# A nanobody against a MoaD/ThiS family protein

The target was a MoaD/ThiS family protein from Rhodospirillales, a relative of the small, ubiquitin-like sulfur carriers. The site was a largely hydrophobic face of its β-sheet, together with the neighbouring loops, a short helix and the C-terminal tail.

Target sequence: MASATVKLYASLSDYLPPGTKANAVKVLLPSDEATVEAILAQFNVPMEQCHLVLLNGLFIAPSHRADCTVADGDTVAAWPPVAGG

Starting nanobody: QVQLQESGGGLVQAGGSLRLSCAASGTILRNHVEGWYRQAPGKERELVASIFDDGETYYADSVKGRFTISRDNAKNTVYLQMNSLKPEDTAVYYCAVLEVDVSSDFRAYEYWGQGTQVTVSS

Structure prediction before any mutation:
Amino acid sequence: MASATVKLYASLSDYLPPGTKANAVKVLLPSDEATVEAILAQFNVPMEQCHLVLLNGLFIAPSHRADCTVADGDTVAAWPPVAGG
Amino acid sequence: QVQLQESGGGLVQAGGSLRLSCAASGTILRNHVEGWYRQAPGKERELVASIFDDGETYYADSVKGRFTISRDNAKNTVYLQMNSLKPEDTAVYYCAVLEVDVSSDFRAYEYWGQGTQVTVSS
Repeated sequence: MASATVKLYASLSDYLPPGTKANAVKVLLPSDEATVEAILAQFNVPMEQCHLVLLNGLFIAPSHRADCTVADGDTVAAWPPVAGG
Repeated sequence: QVQLQESGGGLVQAGGSLRLSCAASGTILRNHVEGWYRQAPGKERELVASIFDDGETYYADSVKGRFTISRDNAKNTVYLQMNSLKPEDTAVYYCAVLEVDVSSDFRAYEYWGQGTQVTVSS
């Protein structure tokens, strides 16, 4: 089964399961067409709180998150707006 | 390390315009976003507008259509053009940069200016 790692930082770490280590959790990919947006939505994070999003260390603009697919072994990382806004 | 300096604030009558500038000095990393925030007395600081590496922008609903964020890469400066100003826009405006160093396990850095006062009188 394909899987990706999701890292949620700062106030977004509140959406991770209790006991999560290193701000990171592995998720099973539901298909080979799973998107960055779909992966982040599994955590019930409000999309307006996902301010900076990286796929494998590369910035993914908000307009592209619904079209950017996530592959096996990828890492998606997200941060909230500065100062929690 | 990035240092930020705001300018362009002041007193303006409702319906007027101001342009804020945020000059940045220091090394710009690849994974960053630049933004304008504001804080009115007794309220929490809120994001007003952002500009990303690829030029995409974001605006809070309260300022859409009235404010425009832009960047001049040659001057390493970000601008906020504020039109049709309302008394509700009165706040201290801060520019900020969030940058992430992927080589250090996604360590994040926040850089803030000292703020510039915008006062909109009725």

Residues are numbered sequentially along each chain, not by an antibody scheme. In the starting model, CDR3 covered target L52, L54 and W79, CDR1 reached target G57, and CDR2 lay along target F59 to S63. Framework residues met target H51 and the tail around V82.

All structures and effects on binding here were computed predictions, presumably reasonable guesses but not measurements. Each variant was compared with the parent sequence, meaning the best design up to that point, and only mutations that improved on it were carried forward.

## 1. N31G

With N31G in CDR1, the modelled interface deteriorated. The asparagine had rested against target L54 and hydrogen-bonded to the backbone of target G57. The variant could not be placed confidently, probably because glycine offered no side chain for either interaction.

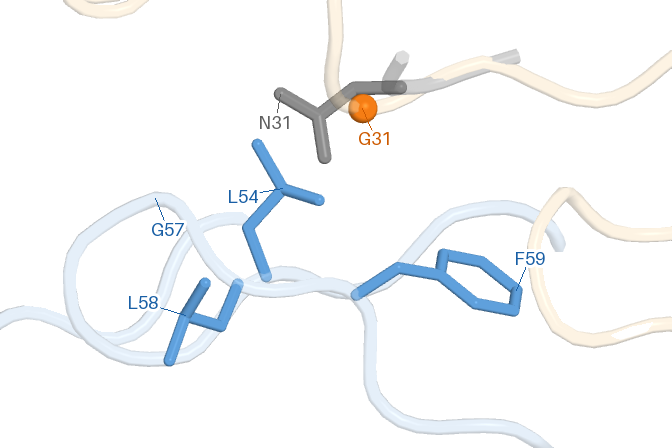
N31G beside target L54, G57 and F59, with the old side chain in gray, the new residue in orange and target residues in blue. In every panel, a dashed line is a polar contact in that particular model; the discussion ignores those that don't recur across predictions.

## 2. N31H

The modelled interface also deteriorated with N31H, and no reliable pose emerged. Histidine can form hydrogen bonds, but its ring is bulkier than an amide. Taken with glycine, this suggested that asparagine's particular size and geometry suited the spot beside target G57.

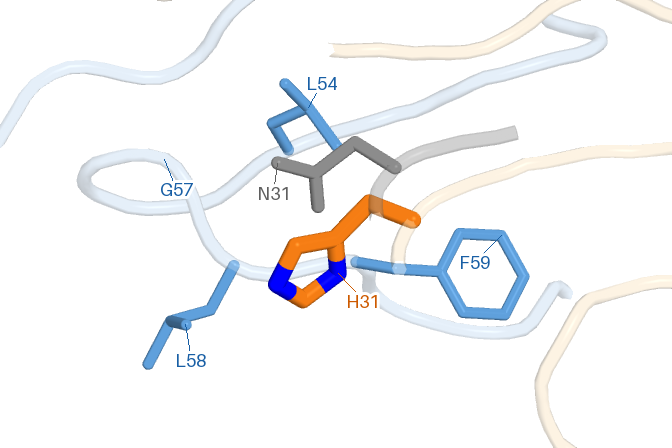
N31H laid onto the parent's pose, near target L54, G57 and F59.

## 3. R30S

R30S left the modelled interface essentially unchanged, so R30 stayed. Neither arginine nor serine made a persistent contact with the target, consistent with this CDR1 side chain contributing little.

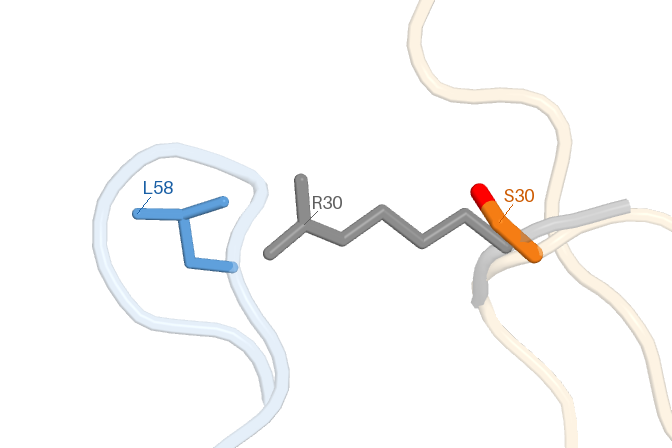
R30S shown with target L58.

## 4. E56L

In CDR2, E56L made the modelled interface deteriorate. The glutamate had lain against target A61 and S63, hydrogen-bonding to both the backbone and side chain of S63. Leucine's side chain could not make those bonds, which may be why the variant had no dependable pose.

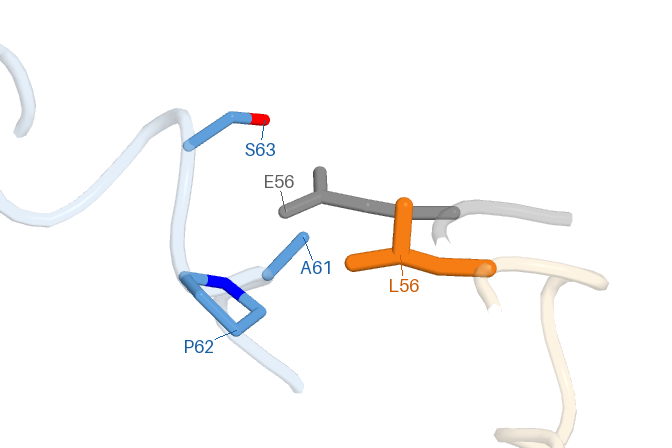
E56L next to target A61, P62 and S63.

## 5. F52I

The modelled interface deteriorated with F52I. This CDR2 phenylalanine had packed against target F59 and P62, whereas the isoleucine variant's placement was uncertain. Aromatic and proline rings both pair well with a flat ring, for which a shorter, branched side chain was presumably a poor substitute.

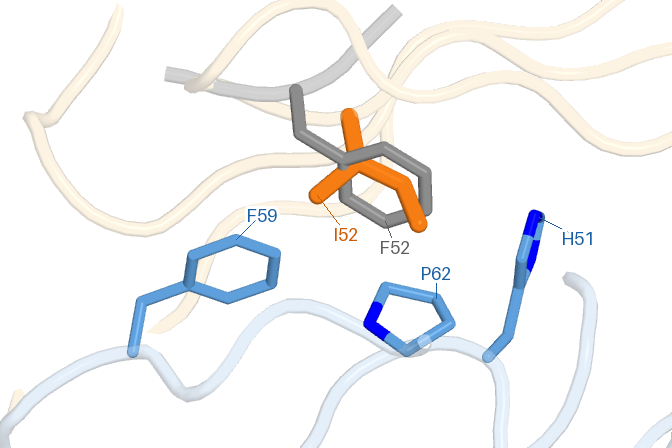
F52I among target H51, F59 and P62.

## 6. E56I

E56I caused the modelled interface to deteriorate, leaving no trustworthy pose. As with leucine, a hydrocarbon had replaced the carboxylate that bonded to target S63. The shared result pointed to lost polar interactions more than to any particular branching.

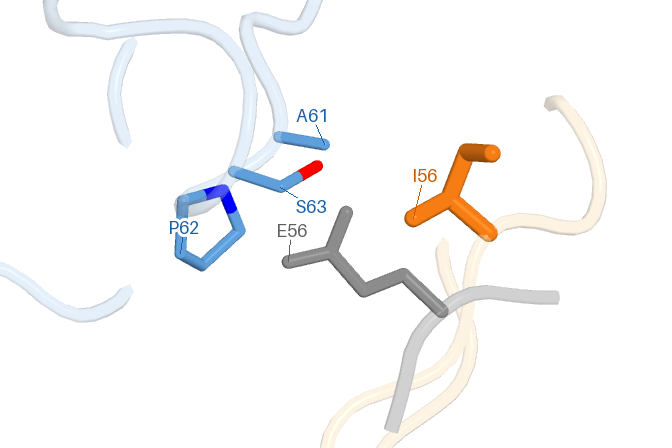
E56I next to target A61, P62 and S63.

## 7. L98I

With L98I in CDR3, the modelled interface probably deteriorated. Leucine had nestled among target L52, W79 and V82, and the variant was not confidently positioned. Isoleucine is similarly hydrophobic but branches nearer the backbone, so any penalty likely came from shape.

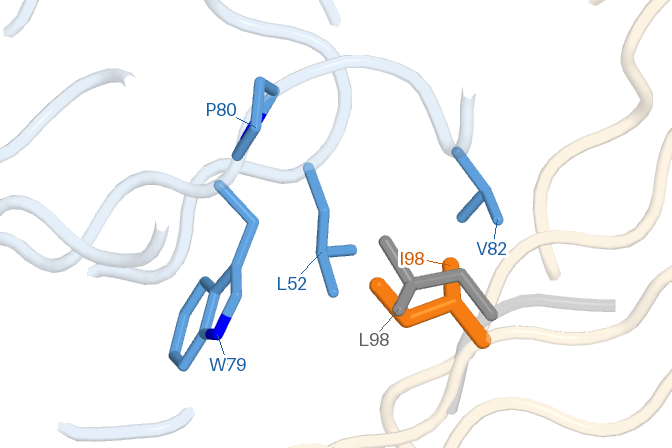
L98I among target L52, W79 and V82.

## 8. F106P

F106P led the modelled interface to deteriorate. The CDR3 phenylalanine had spanned target K7, Y9, L54 and W79, but the proline variant gave no convincing complex. Proline removed the broad aromatic surface and constrained the backbone, and either could have mattered.

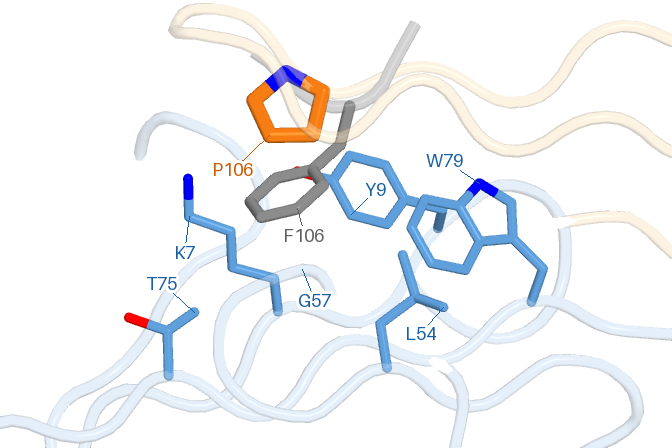
F106P laid onto the parent's pose, with target K7, Y9, L54 and W79.

## 9. D105H

After D105H, the modelled interface deteriorated. The CDR3 aspartate had formed a salt bridge with target K7. Histidine, mostly uncharged at neutral pH, was unlikely to replace that attraction, and the pose became uncertain.

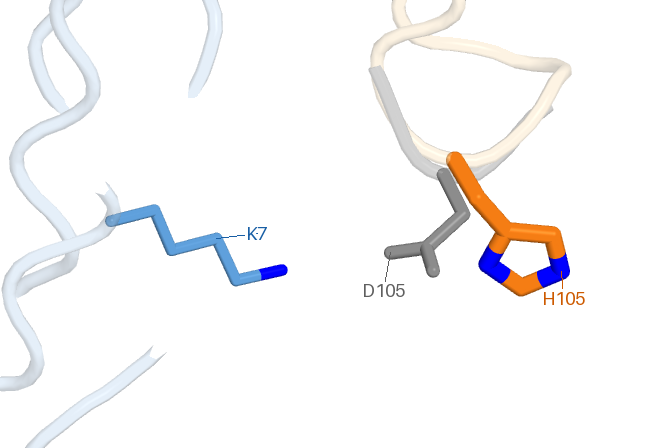
D105H beside target K7.

## 10. V100E

The modelled interface deteriorated when V100E was introduced into CDR3. Valine had sat on target L52, L54 and W79, at the hydrophobic centre of the site. No reliable pose was found for the variant, plausibly because burying a longer, charged side chain there would be costly.

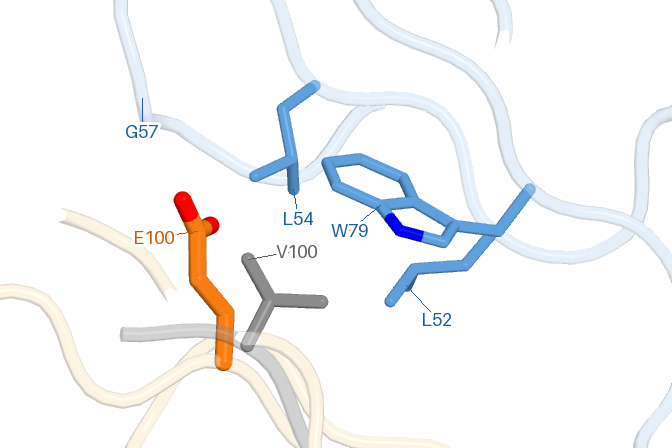
V100E laid onto the parent's pose, with target L52, L54 and W79.

## 11. E110P

E110P, late in CDR3, made the modelled interface deteriorate. Glutamate had leaned against target V82, while the variant lacked a well-defined pose. Proline might have disturbed that packing or distorted the backbone leading to binder W112, which also met the target's tail.

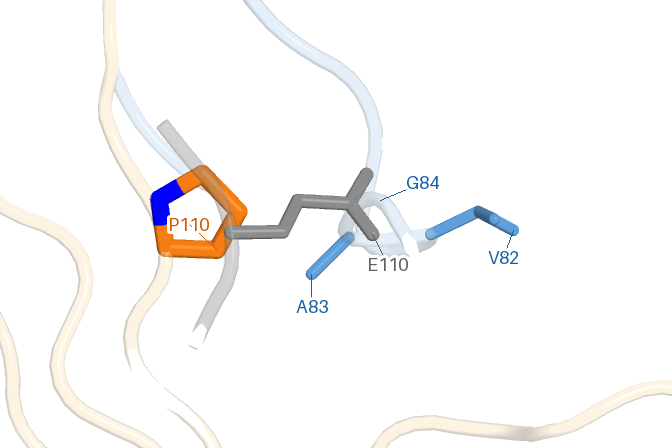
E110P alongside target V82, A83 and G84.

## 12. D54N

With D54N in CDR2, the modelled interface improved, and this variant became the parent sequence. Aspartate and asparagine alike only grazed target F59 and A61, and elsewhere binder S50 lost its hydrogen bond to target H51. Removing a charge at the rim may have helped, but the contacts did not explain the gain.

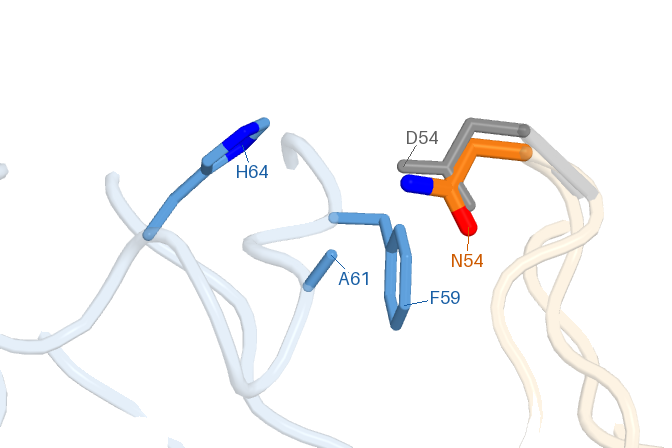
D54N near target F59, A61 and H64.

## 13. V100M

The modelled interface deteriorated sharply with V100M. Valine's fit against target L52, L54 and W79 gave way to a complex that could not be predicted with confidence. Methionine is nonpolar, so hydrophobicity alone seemed insufficient. Like glutamate, it was probably too long for a space suited to compact valine.

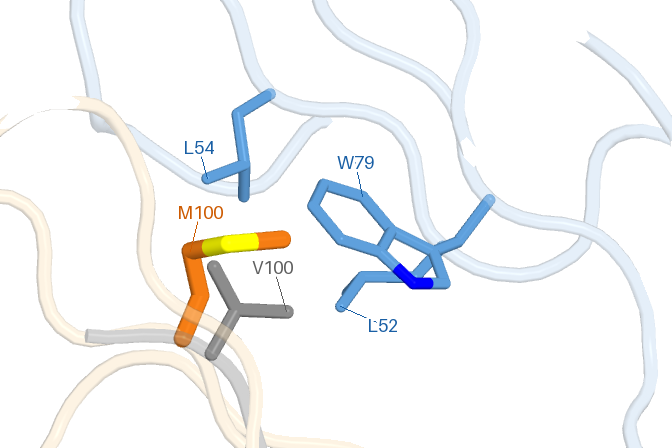
V100M against target L52, L54 and W79.

## 14. F106Y

F106Y improved the modelled interface and joined D54N in the parent sequence. In the parent's model, phenylalanine touched target K7, Y9, L54, A77 and W79, and tyrosine kept the same partners. Its hydroxyl may have suited the partly polar edge of this patch, although no new hydrogen bond appeared to account for the improvement.

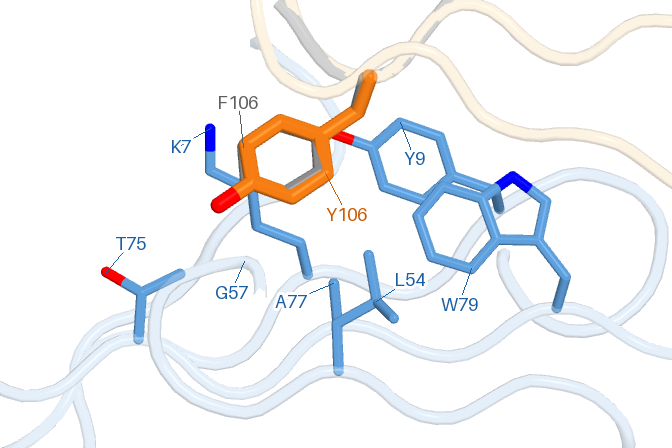
F106Y among target K7, Y9, L54, A77 and W79.

## 15. V102A

The modelled interface held roughly steady with V102A, which was not carried forward. Alanine lay against target G57 just as valine had, suggesting that this CDR3 contact needed little side-chain bulk.

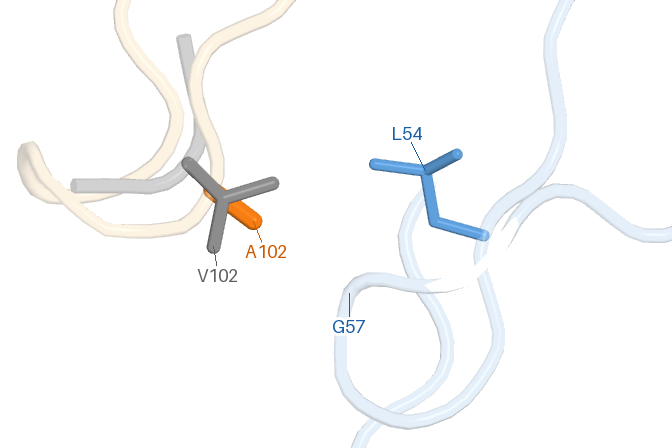
V102A near target L54 and G57.

## 16. E56F

With E56F, the modelled interface deteriorated. Phenylalanine packed against target F59, A61 and P62, but glutamate's hydrogen bonds to target S63 were gone.

Other contacts shifted too. Binder F52 gained target L52 and lost target P62, binder N54 settled against target F59, and binder Y58 reached target H51. In CDR1, N31 lost its packing with target L54, as did V33 with target H51. The new packing apparently could not repay these losses, and the leucine, isoleucine and phenylalanine results together argued for a polar anchor at binder position 56.

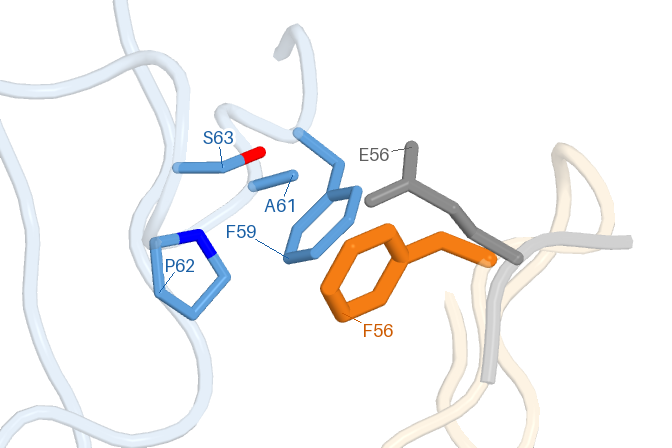
E56F with the parent binder laid onto the new pose, near target F59, A61, P62 and S63.

## 17. Y106L

Y106L caused the modelled interface to deteriorate. Leucine still touched target Y9 and W79 but no longer reached K7, L54 or A77, and binder D105 lost its salt bridge to target K7. An aromatic ring therefore seemed to cover the patch better, and perhaps also held the lysine near its partner.

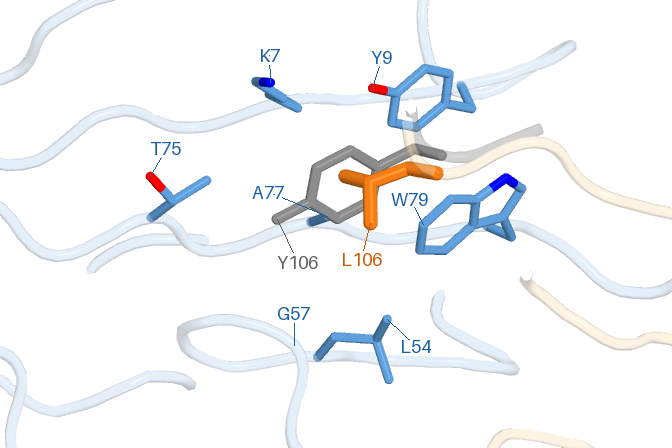
Y106L among target K7, Y9, L54, A77 and W79.

## 18. F52Y

The modelled interface improved greatly with F52Y, which was kept. Phenylalanine had packed against target H51, F59 and P62 in the parent. Tyrosine retained the contacts with F59 and P62 and hydrogen-bonded to the backbone of target H51. Framework Y37 also gained a hydrogen bond to that histidine, while binder D53 lost its packing against target F59. The hydroxyl probably added a polar anchor while preserving the ring that isoleucine had lacked.

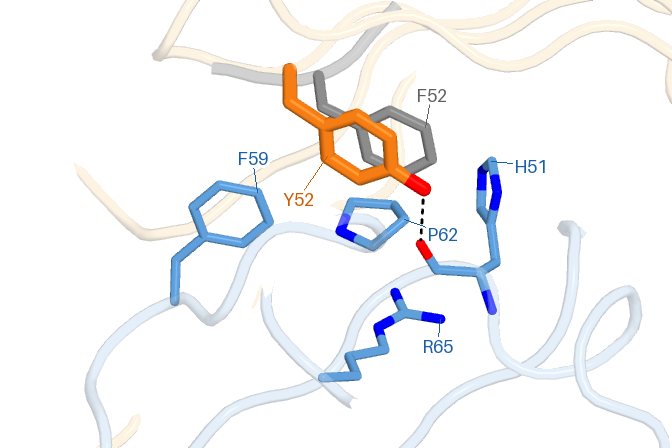
F52Y among target H51, F59, P62 and R65.

## The resulting design

The best design overall carried F52Y + D54N + F106Y. Its interface was predicted with confidence and was greatly improved over the starting model.

Final nanobody: QVQLQESGGGLVQAGGSLRLSCAASGTILRNHVEGWYRQAPGKERELVASIYDNGETYYADSVKGRFTISRDNAKNTVYLQMNSLKPEDTAVYYCAVLEVDVSSDYRAYEYWGQGTQVTVSS

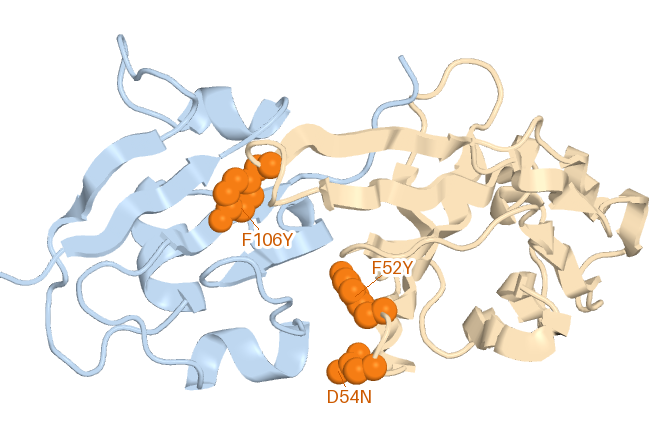
The whole final complex, with the target in pale blue, the binder in pale orange and the side chains changed by F52Y + D54N + F106Y as orange spheres.

## What this target wants from a binder

The predictions favored a closely fitted hydrophobic centre. Binder V100 and probably L98 had the shapes to suit the surface around target L52 and W79. On either side, binder positions 52 and 106 did best with aromatic rings, particularly tyrosine, which at 52 also bonded to the backbone of target H51. Binder V33, Y37, L47 and W112 completed the contact around target H51 and the tail, though they were never varied.

Around that centre, the models preferred specific polar partners: binder N31 for the backbone of target G57, binder E56 for target S63, and binder D105 for target K7. Asparagine was favored over aspartate at binder position 54 for unclear reasons, while positions 30 and 102 tolerated the smaller residues tried.

The changes to avoid in the binder, as predicted, were long or charged side chains at 100, loss of the aromatic ring at 52 or 106, proline at 106 or 110, and removal of the polar anchors, even in exchange for extra hydrophobic contact.